Target, a DUF302 domain-containing protein from Bacillota: MAELDYTVATDKPVDEAIQALQSALAERKFSALWHLHVNEKLREKGFHLEPDFHIFEVCNPAKAKQALETDQKVGYLLPCKIVVYSDRNDGNRTKIGLLRPQTLIGLLDDERFRDLANEVEQELRAVVDAAAR

Starting binder, a 121-residue nanobody (VHH): QVQLVETGGGLVQPGGSLRLSCAASGFGIFIFLMGWARQVPGKGLEWVSYIFDNGNAGYQDSVKGRFTISRDNAKSTVYLQMNSLKPEDTAVYYCATIAFDLDEGKLGLSWGQGTQVTVSS

Co-folded model of the target and the binder:
Amino acid sequence: MAELDYTVATDKPVDEAIQALQSALAERKFSALWHLHVNEKLREKGFHLEPDFHIFEVCNPAKAKQALETDQKVGYLLPCKIVVYSDRNDGNRTKIGLLRPQTLIGLLDDERFRDLANEVEQELRAVVDAAAR
Amino acid sequence: QVQLVETGGGLVQPGGSLRLSCAASGFGIFIFLMGWARQVPGKGLEWVSYIFDNGNAGYQDSVKGRFTISRDNAKSTVYLQMNSLKPEDTAVYYCATIAFDLDEGKLGLSWGQGTQVTVSS
């Protein structure tokens, strides 16, 4: 099975990696639609998670418009999730990971979005790489 | 690790309805996708329907308009309402998740034990 994610490490602490990610997204005209700090959410429910963990859903509005014009029923099928976390199993190194649109669309066998998924994956890999530098 | 508990399978006549449920549990996980795949006798495993954490859903063409997937994020539960069932829908239906294990730092695909759906006169 193809890897579900594209993940890179950085020497930046998590908060600096997040700032770099946001800058790299903006340079490629992506916006963060929402951001979840998982530790805060779990703490509200009485649970504790030691690794610092953040999830972002990101979108390029022009590409989202293109998808909706192709098939309005499926405009949100492409999950563009990026995670930033400290990896306890690798010396608490900061990791930046992308849920791969190419792999997800291939797994779900949804050819309507194959070309868009390929394009978005290349853009978001460049974002992740830039954020990690 | 994600634990998946499926319910709702059974025997039904053609044209009938069933509702499948799957509850996911586990500490230290984030679930991106929940859905259903089926194993039709003599065939491989095929996706039936899926739903992301944001509510976006997809369907295999053969079930579109007959099946409806929904998700209750507060209960980490996915449902598949199956209407207008046909003999060709006879299969073992498996609940599946794509989830991130926050402690391991890994994405993974997890499966339930399966529930039999039989559509027969």
């Amino acid at each position: 099975m193809a890897e579900l994610d594209y993940t890179v490490a950085t020497d930046k602490p998590v908060d600096e990696a997040i700032q770099a990610l946001q800058s790299a997204l903006a340079e490629r005209k992506f916006s963060a639609l929402w951001h979840l700090h998982v530790n805060e959410k779990l703490r509200e429910k009485g649970f504790h998670l030691e690794p610092d963990f953040h999830i972002f859903e990101v979108c390029n509005p022009a590409k989202a418009k293109q998808a909706l014009e192709t098939d309005q029923k499926v405009g949100y099928l492409l999950p563009c999730k990026i995670v930033v976390y400290s990896d306890r199993n690798d010396g608490n190194r900061t990791k930046i990971g992308l849920l791969r649109p190419q792999t997800l669309i291939g797994l779900l066998d949804d050819e309507r979005f194959r070309d868009l998924a390929n394009e978005v994956e290349q853009e978001l890999r460049a974002v992740v790489d830039a954020a990690a530098r | 690790q994600v634990q998946l508990v499926e319910t709702g399978g059974g025997l039904v006549q053609p044209g009938g309805s069933l509702r499948l449920s799957c509850a996911a549990s586990g500490f230290g996980i984030f679930i991106f996708l929940m859905g259903w795949a089926r194993q039709v006798p003599g065939k491989g495993l095929e996706w039936v329907s899926y739903i992301f954490d944001n509510g976006n859903a997809g369907y295999q063409d053969s079930v579109k308009g007959r099946f409806t997937i929904s998700r209750d994020n507060a209960k980490s539960t996915v449902y598949l309402q199956m209407n207008s069932l046909k003999p060709e829908d006879t299969a073992v239906y498996y609940c599946a998740t794509i989830a991130f294990d926050l402690d391991e730092g890994k994405l993974g695909l997890s499966w339930g034990q399966g529930t039999q759906v039989t559509v027969s006169s």

The site spanned target strands (including W34, F53, I55, E57, K81 and Y85), helices (V38, L42 and L104 to L108) and loops (K73 to P79, R88 and N89). Residues are numbered sequentially along each chain, not by an antibody scheme. All structures and binding changes were computed, and none was measured. The starting design had no reliably modelled binding pose.

## Variant 1

Swapping in F52->M/E104->T gave a weaker predicted binder. CDR2 lost an aromatic ring and CDR3 a negative charge. With neither design reliably docked, contacts could not explain the loss, and the starting design was kept.

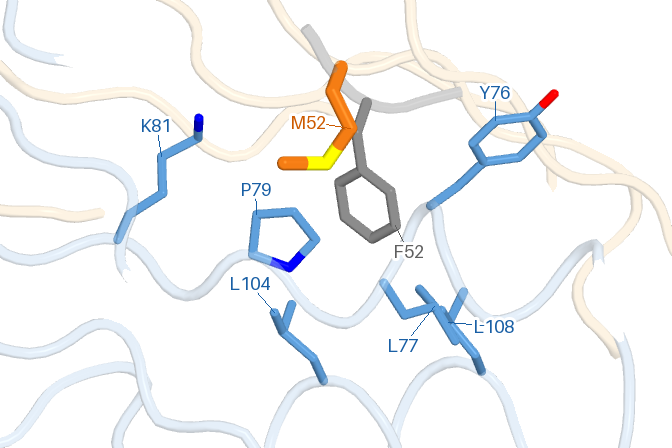
F52->M with target Y76, P79, K81 and L104, showing the old side chain in gray, the new one in orange and target residues in blue. Only one of the repeated predictions is pictured each time, with dashes for its possible hydrogen bonds; the text goes by what most predictions agree on, which may be fewer bonds.

## Variant 2

Predicted affinity following A57->G/I98->Y/L102->I was lower than that of the starting design. The substitutions removed a methyl group in CDR2 and reshaped two aliphatic side chains in CDR3. The pose remained uncertain.

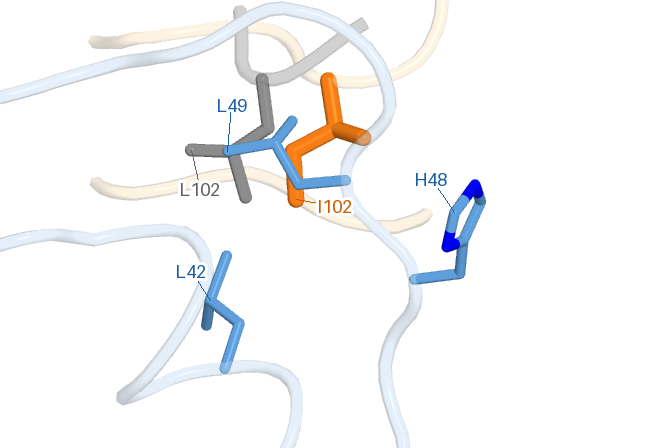
L102->I with target L42, H48 and L49, the old binder overlaid on the new pose.

## Variant 3

The modelled affinity conferred by D103->T roughly equalled that of the starting design, which was retained. Replacing this CDR3 acid with a small neutral residue did not settle the pose, suggesting that removing the charge was not enough.

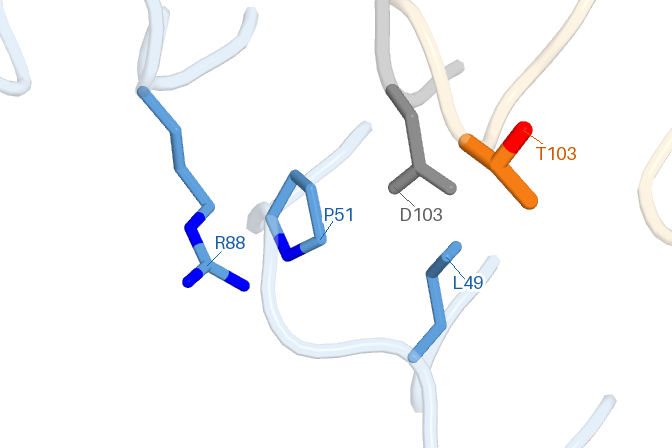
D103->T with target L49, P51 and R88.

## Variant 4

I98->M/L107->V was a predicted loss for binding. Both CDR3 positions stayed hydrophobic, one becoming more flexible and the other shorter. No dependable contacts emerged to distinguish their effects.

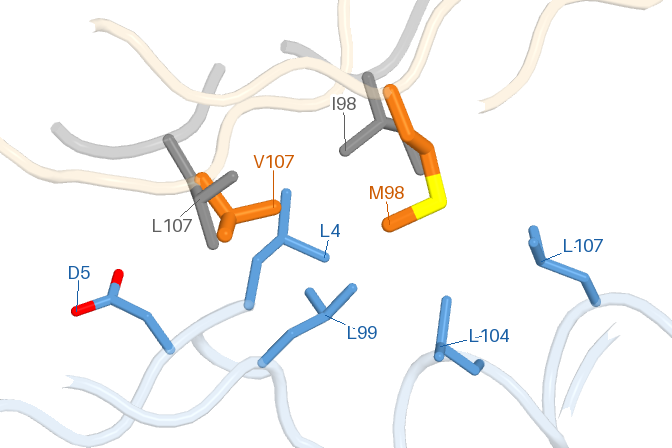
I98->M/L107->V with target L4, D5 and L99.

## Variant 5

F32->L/D101->N/G108->S weakened the computed interaction relative to the starting design. CDR1 lost a ring, while CDR3 lost a charge and a flexible glycine. The binding mode was still unresolved.

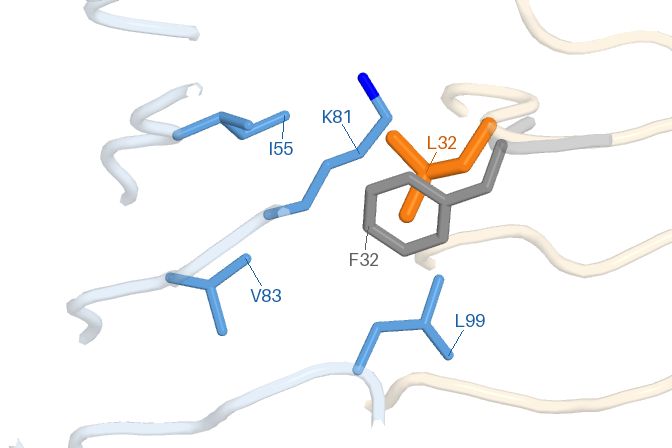
F32->L with target I55, K81, V83 and L99.

## Variant 6

The predicted effect of F32->P/D53->E/G58->N was to weaken binding. Proline constrained the CDR1 backbone and both CDR2 side chains grew, but without a credible pose the cause was unclear.

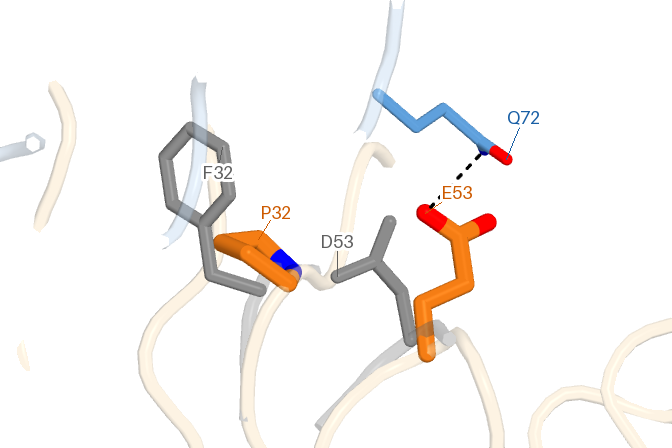
F32->P/D53->E with target Q72, the old binder overlaid on the new pose.

## Variant 7

With F32->L/L102->D/G105->R swapped in, the nanobody was modelled as a weaker binder than the starting design. Two charges entered CDR3, one in place of a hydrophobic residue, and docking stayed uncertain.

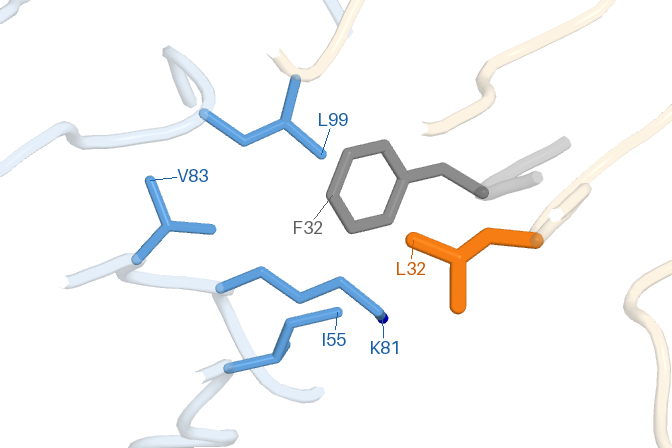
F32->L with target I55, K81, V83 and L99.

## Variant 8

Computed affinity after N56->Y was lower. As the only substitution, it showed that the starting CDR2 favored the small amide over a bulky aromatic, although no reliable contacts revealed why.

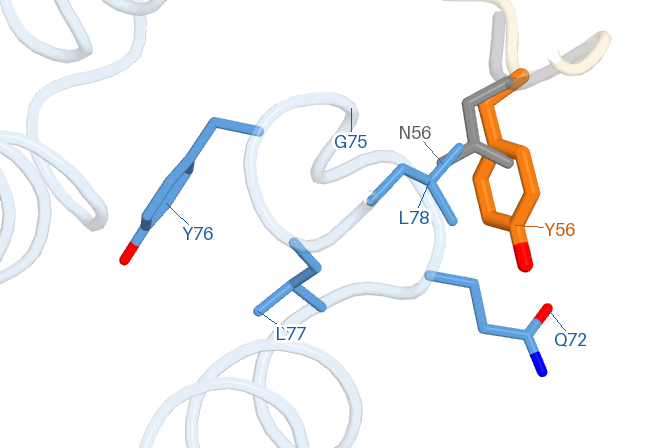
N56->Y with target Q72, G75, Y76, L77 and L78.

## Variant 9

The predicted affinity conferred by I29->L/F32->L/G105->E trailed that of the starting design, still the best design so far. The pose was again undefined. Every variant replacing binder F32 had fared worse, hinting that this CDR1 ring was useful, but it was never changed alone.

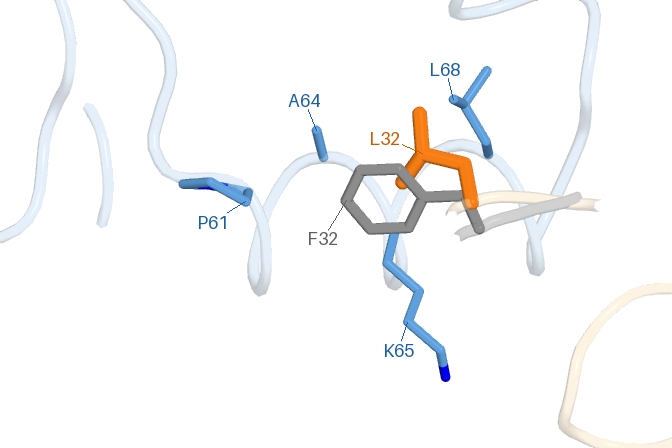
F32->L with target P61, A64, K65 and L68, the old binder overlaid on the new pose.

## Variant 10

D103->W/G105->T was a large predicted gain for binding and became the best design so far. A well-defined pose appeared for the first time. In CDR3, W103 lay against target R88, and its backbone hydrogen-bonded to target N89. Binder T105 rested on target Y85 and D87 and formed hydrogen bonds with D87 and N89.

An indole offers a broad face to an arginine side chain, while threonine combines a methyl group for packing with a hydroxyl for hydrogen bonding. Together they plausibly anchored CDR3 where the target strand runs into a loop, though their separate shares were unknown.

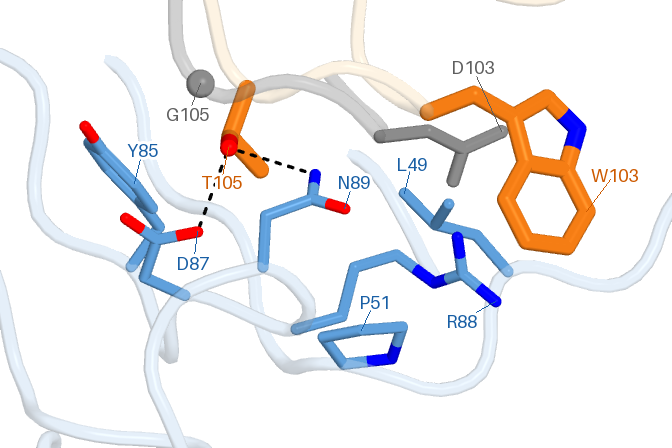
D103->W/G105->T with target Y85, D87, R88 and N89.

## Variant 11

D53->S/W103->D greatly weakened the modelled interaction compared with variant 10, and the defined pose was lost. Binder D53 in CDR2 had formed a salt bridge with target K81, despite lying near the like-charged E57. Serine could not keep that ion pair, and aspartate at 103 lacked the ring that had covered target R88. Either loss could have been responsible, and offering R88 an opposite charge did not rescue the variant.

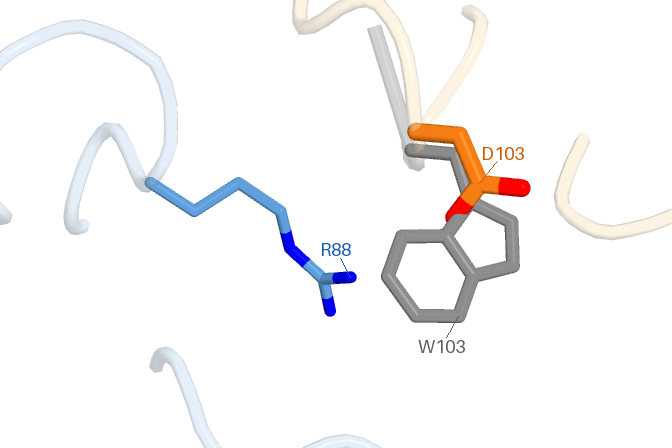
W103->D with target R88.

## Variant 12

The computed effect of F52->R/N54->Y/N56->M was to weaken binding sharply relative to variant 10, leaving no reliable pose. Binder F52 had packed against target P79 and L104, and N54 had hydrogen-bonded to target E57. Binder N56 had contacted target Y76 and hydrogen-bonded to its backbone. Placing a charge on a nonpolar patch while removing both amides probably undid the fit of CDR2.

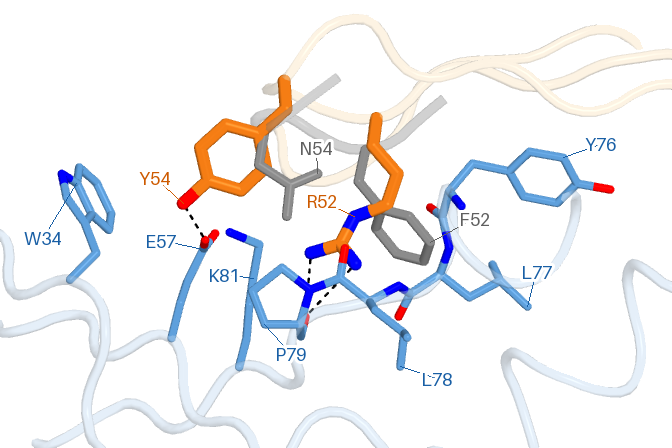
F52->R/N54->Y with target W34, E57, Y76, P79 and K81.

## Variant 13

Swapping in G28->L produced a stronger predicted binder than variant 10, and the substitution was carried forward. The CDR1 glycine had made no consistent contact, whereas leucine grazed target L42 and L49. Extending a nonpolar side chain toward these leucines may have helped, although such light contact only partly explained the gain.

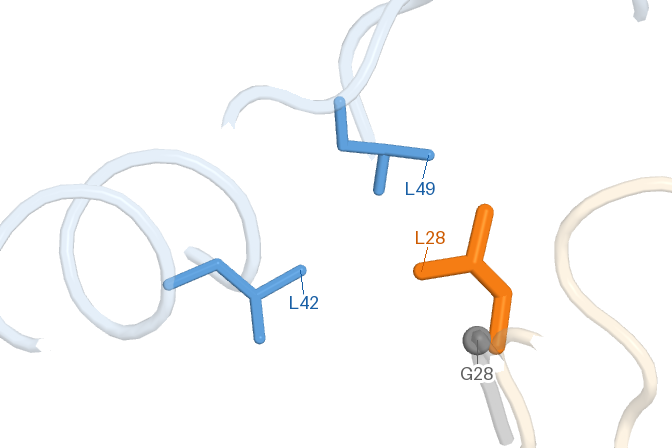
G28->L with target L42 and L49.

## Variant 14

Predicted affinity following I98->P/F100->L/L102->V was far lower than that of variant 13, and the pose became uncertain. These CDR3 residues had all made packing contacts: I98 with target L4, F100 with target F53 and Y85, and L102 with target F53. Smaller side chains may have fallen short of this surface, and proline may have distorted the base of the loop. Hydrophobicity alone was evidently insufficient.

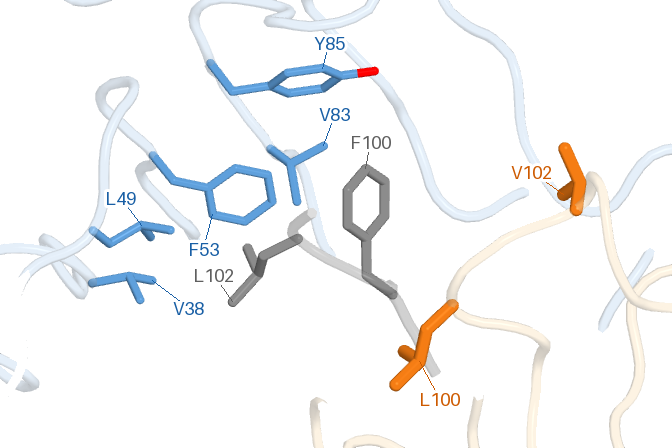
L102->V/F100->L with target V38, F53 and Y85, the variant overlaid on the earlier design's pose.

## Variant 15

The modelled affinity conferred by F100->M/L107->M/G108->S exceeded that of variant 13, making this the best design so far. Binder M100 kept the contacts with target F53 and Y85, so a ring was not required there. Binder L107 had touched target L4 and D5, whereas M107 kept D5 and reached V83 and L99 instead of L4. Like the glycine before it, binder S108 only brushed target L4. Elsewhere, binder W103 gained contact with target L49.

The long, flexible methionines may have followed the nonpolar strand surface more closely, but no substitution was isolated. G108->S had also appeared in the unsuccessful variant 5, on a different background.

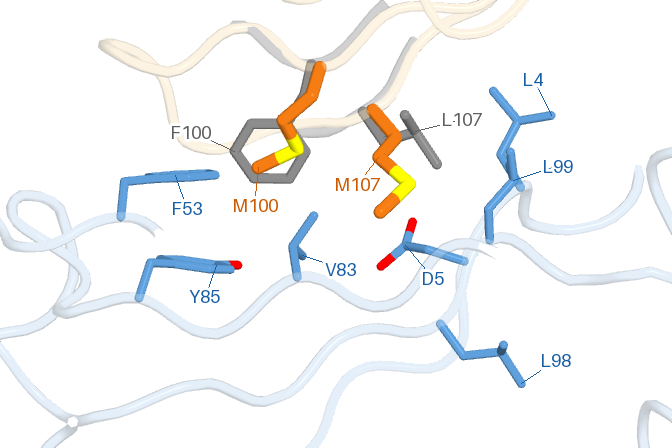
L107->M/F100->M with target D5, F53, V83, Y85 and L99.

## Variant 16

L28->V/M100->N/T105->W was a large predicted loss for binding relative to variant 15, with no dependable pose remaining. Binder L28, by then packed against target L42, was shortened, and a polar amide replaced the methionine facing target F53 and Y85. Tryptophan at 105 removed the hydroxyl suited to target D87 and N89 and added considerable bulk. Any of these could have disrupted the interface.

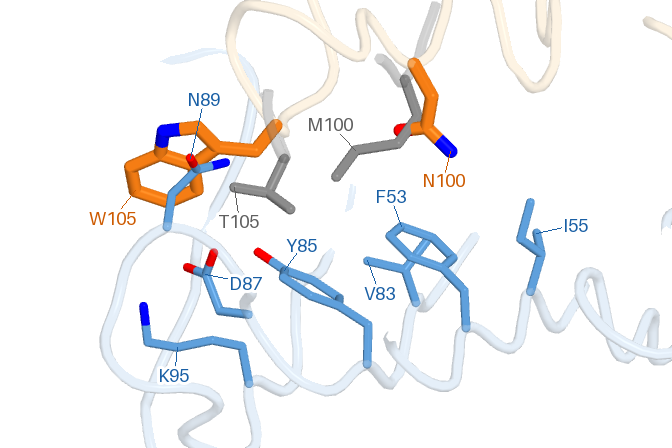
T105->W/M100->N with target F53, Y85, D87 and N89, the variant overlaid on the earlier design's pose.

## Variant 17

F30->I/A57->T/T105->G weakened the computed interaction compared with variant 15, although a defined pose survived. In CDR1, F30 had covered target W34, L36 and I55, while I30 reached only I55. Binder position 57 stayed peripheral, its faint contact moving from target G75 and Y76 to R112. Binder G105 made a backbone hydrogen bond to target Y85 but lost the threonine's packing and its bonds to D87 and N89.

New contacts of binder F32 with target I55 and binder L102 with target L49 apparently did not compensate. Binder L28 also left target L42, and W103 lost both target L49 and its backbone bond to R88. The surviving pose showed that T105 was not essential for docking in this background.

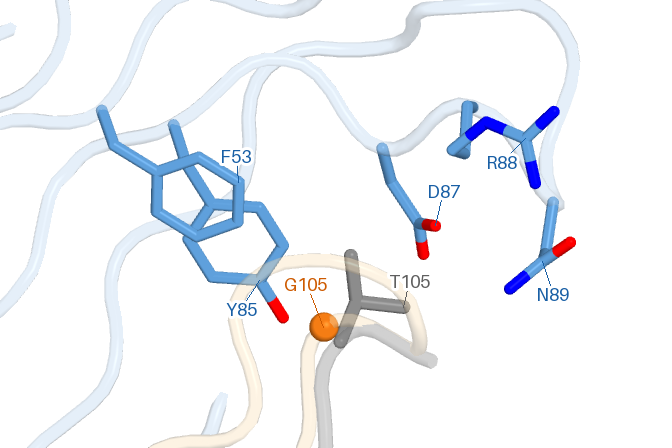
T105->G with target Y85, D87, R88 and N89.

## Final design and target preferences

Variant 15 was the best design overall, with a confidently modelled interface and far stronger predicted binding than the start. It carried G28->L/F100->M/D103->W/G105->T/L107->M/G108->S.

Final sequence: QVQLVETGGGLVQPGGSLRLSCAASGFLIFIFLMGWARQVPGKGLEWVSYIFDNGNAGYQDSVKGRFTISRDNAKSTVYLQMNSLKPEDTAVYYCATIAMDLWETKMSLSWGQGTQVTVSS

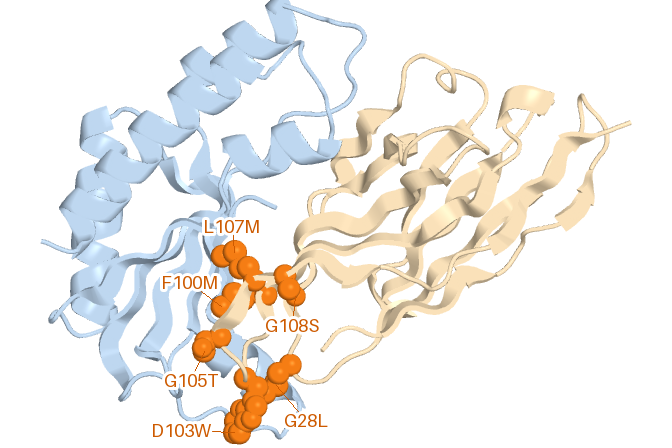
The final complex, with the target in pale blue, the binder in pale orange and side chains differing from the start as orange spheres.

The predictions favored broad nonpolar coverage with a few well-placed polar groups, though most evidence came from combined substitutions. In CDR3, they favored a large aromatic at 103 against target R88 and L49, and a small hydroxyl-bearing residue at 105 beside target D87 and N89. Hydrophobic residues with sufficient reach suited position 100 (target F53 and Y85), 102 (V38 and F53) and 107 (V83 and L99).

In CDR1, the favored residues were leucine at 28 for target L42, and phenylalanines at 30 (target W34, L36 and I55) and 32 (K81 and L99). CDR2 was best left with F52 on target L78 and P79, D53 paired with target K81, and asparagines at 54 and 56 bonding to target E57 and the backbone around Y76 and L77. Binder L33, W47 and Y50 together covered target L108.

The predictions disfavored combinations that shortened the packing residues, put polar or charged groups at binder positions 52, 100 or 102, introduced proline at 32 or 98, returned aspartate to 103, or placed a bulky or charged side chain at 105.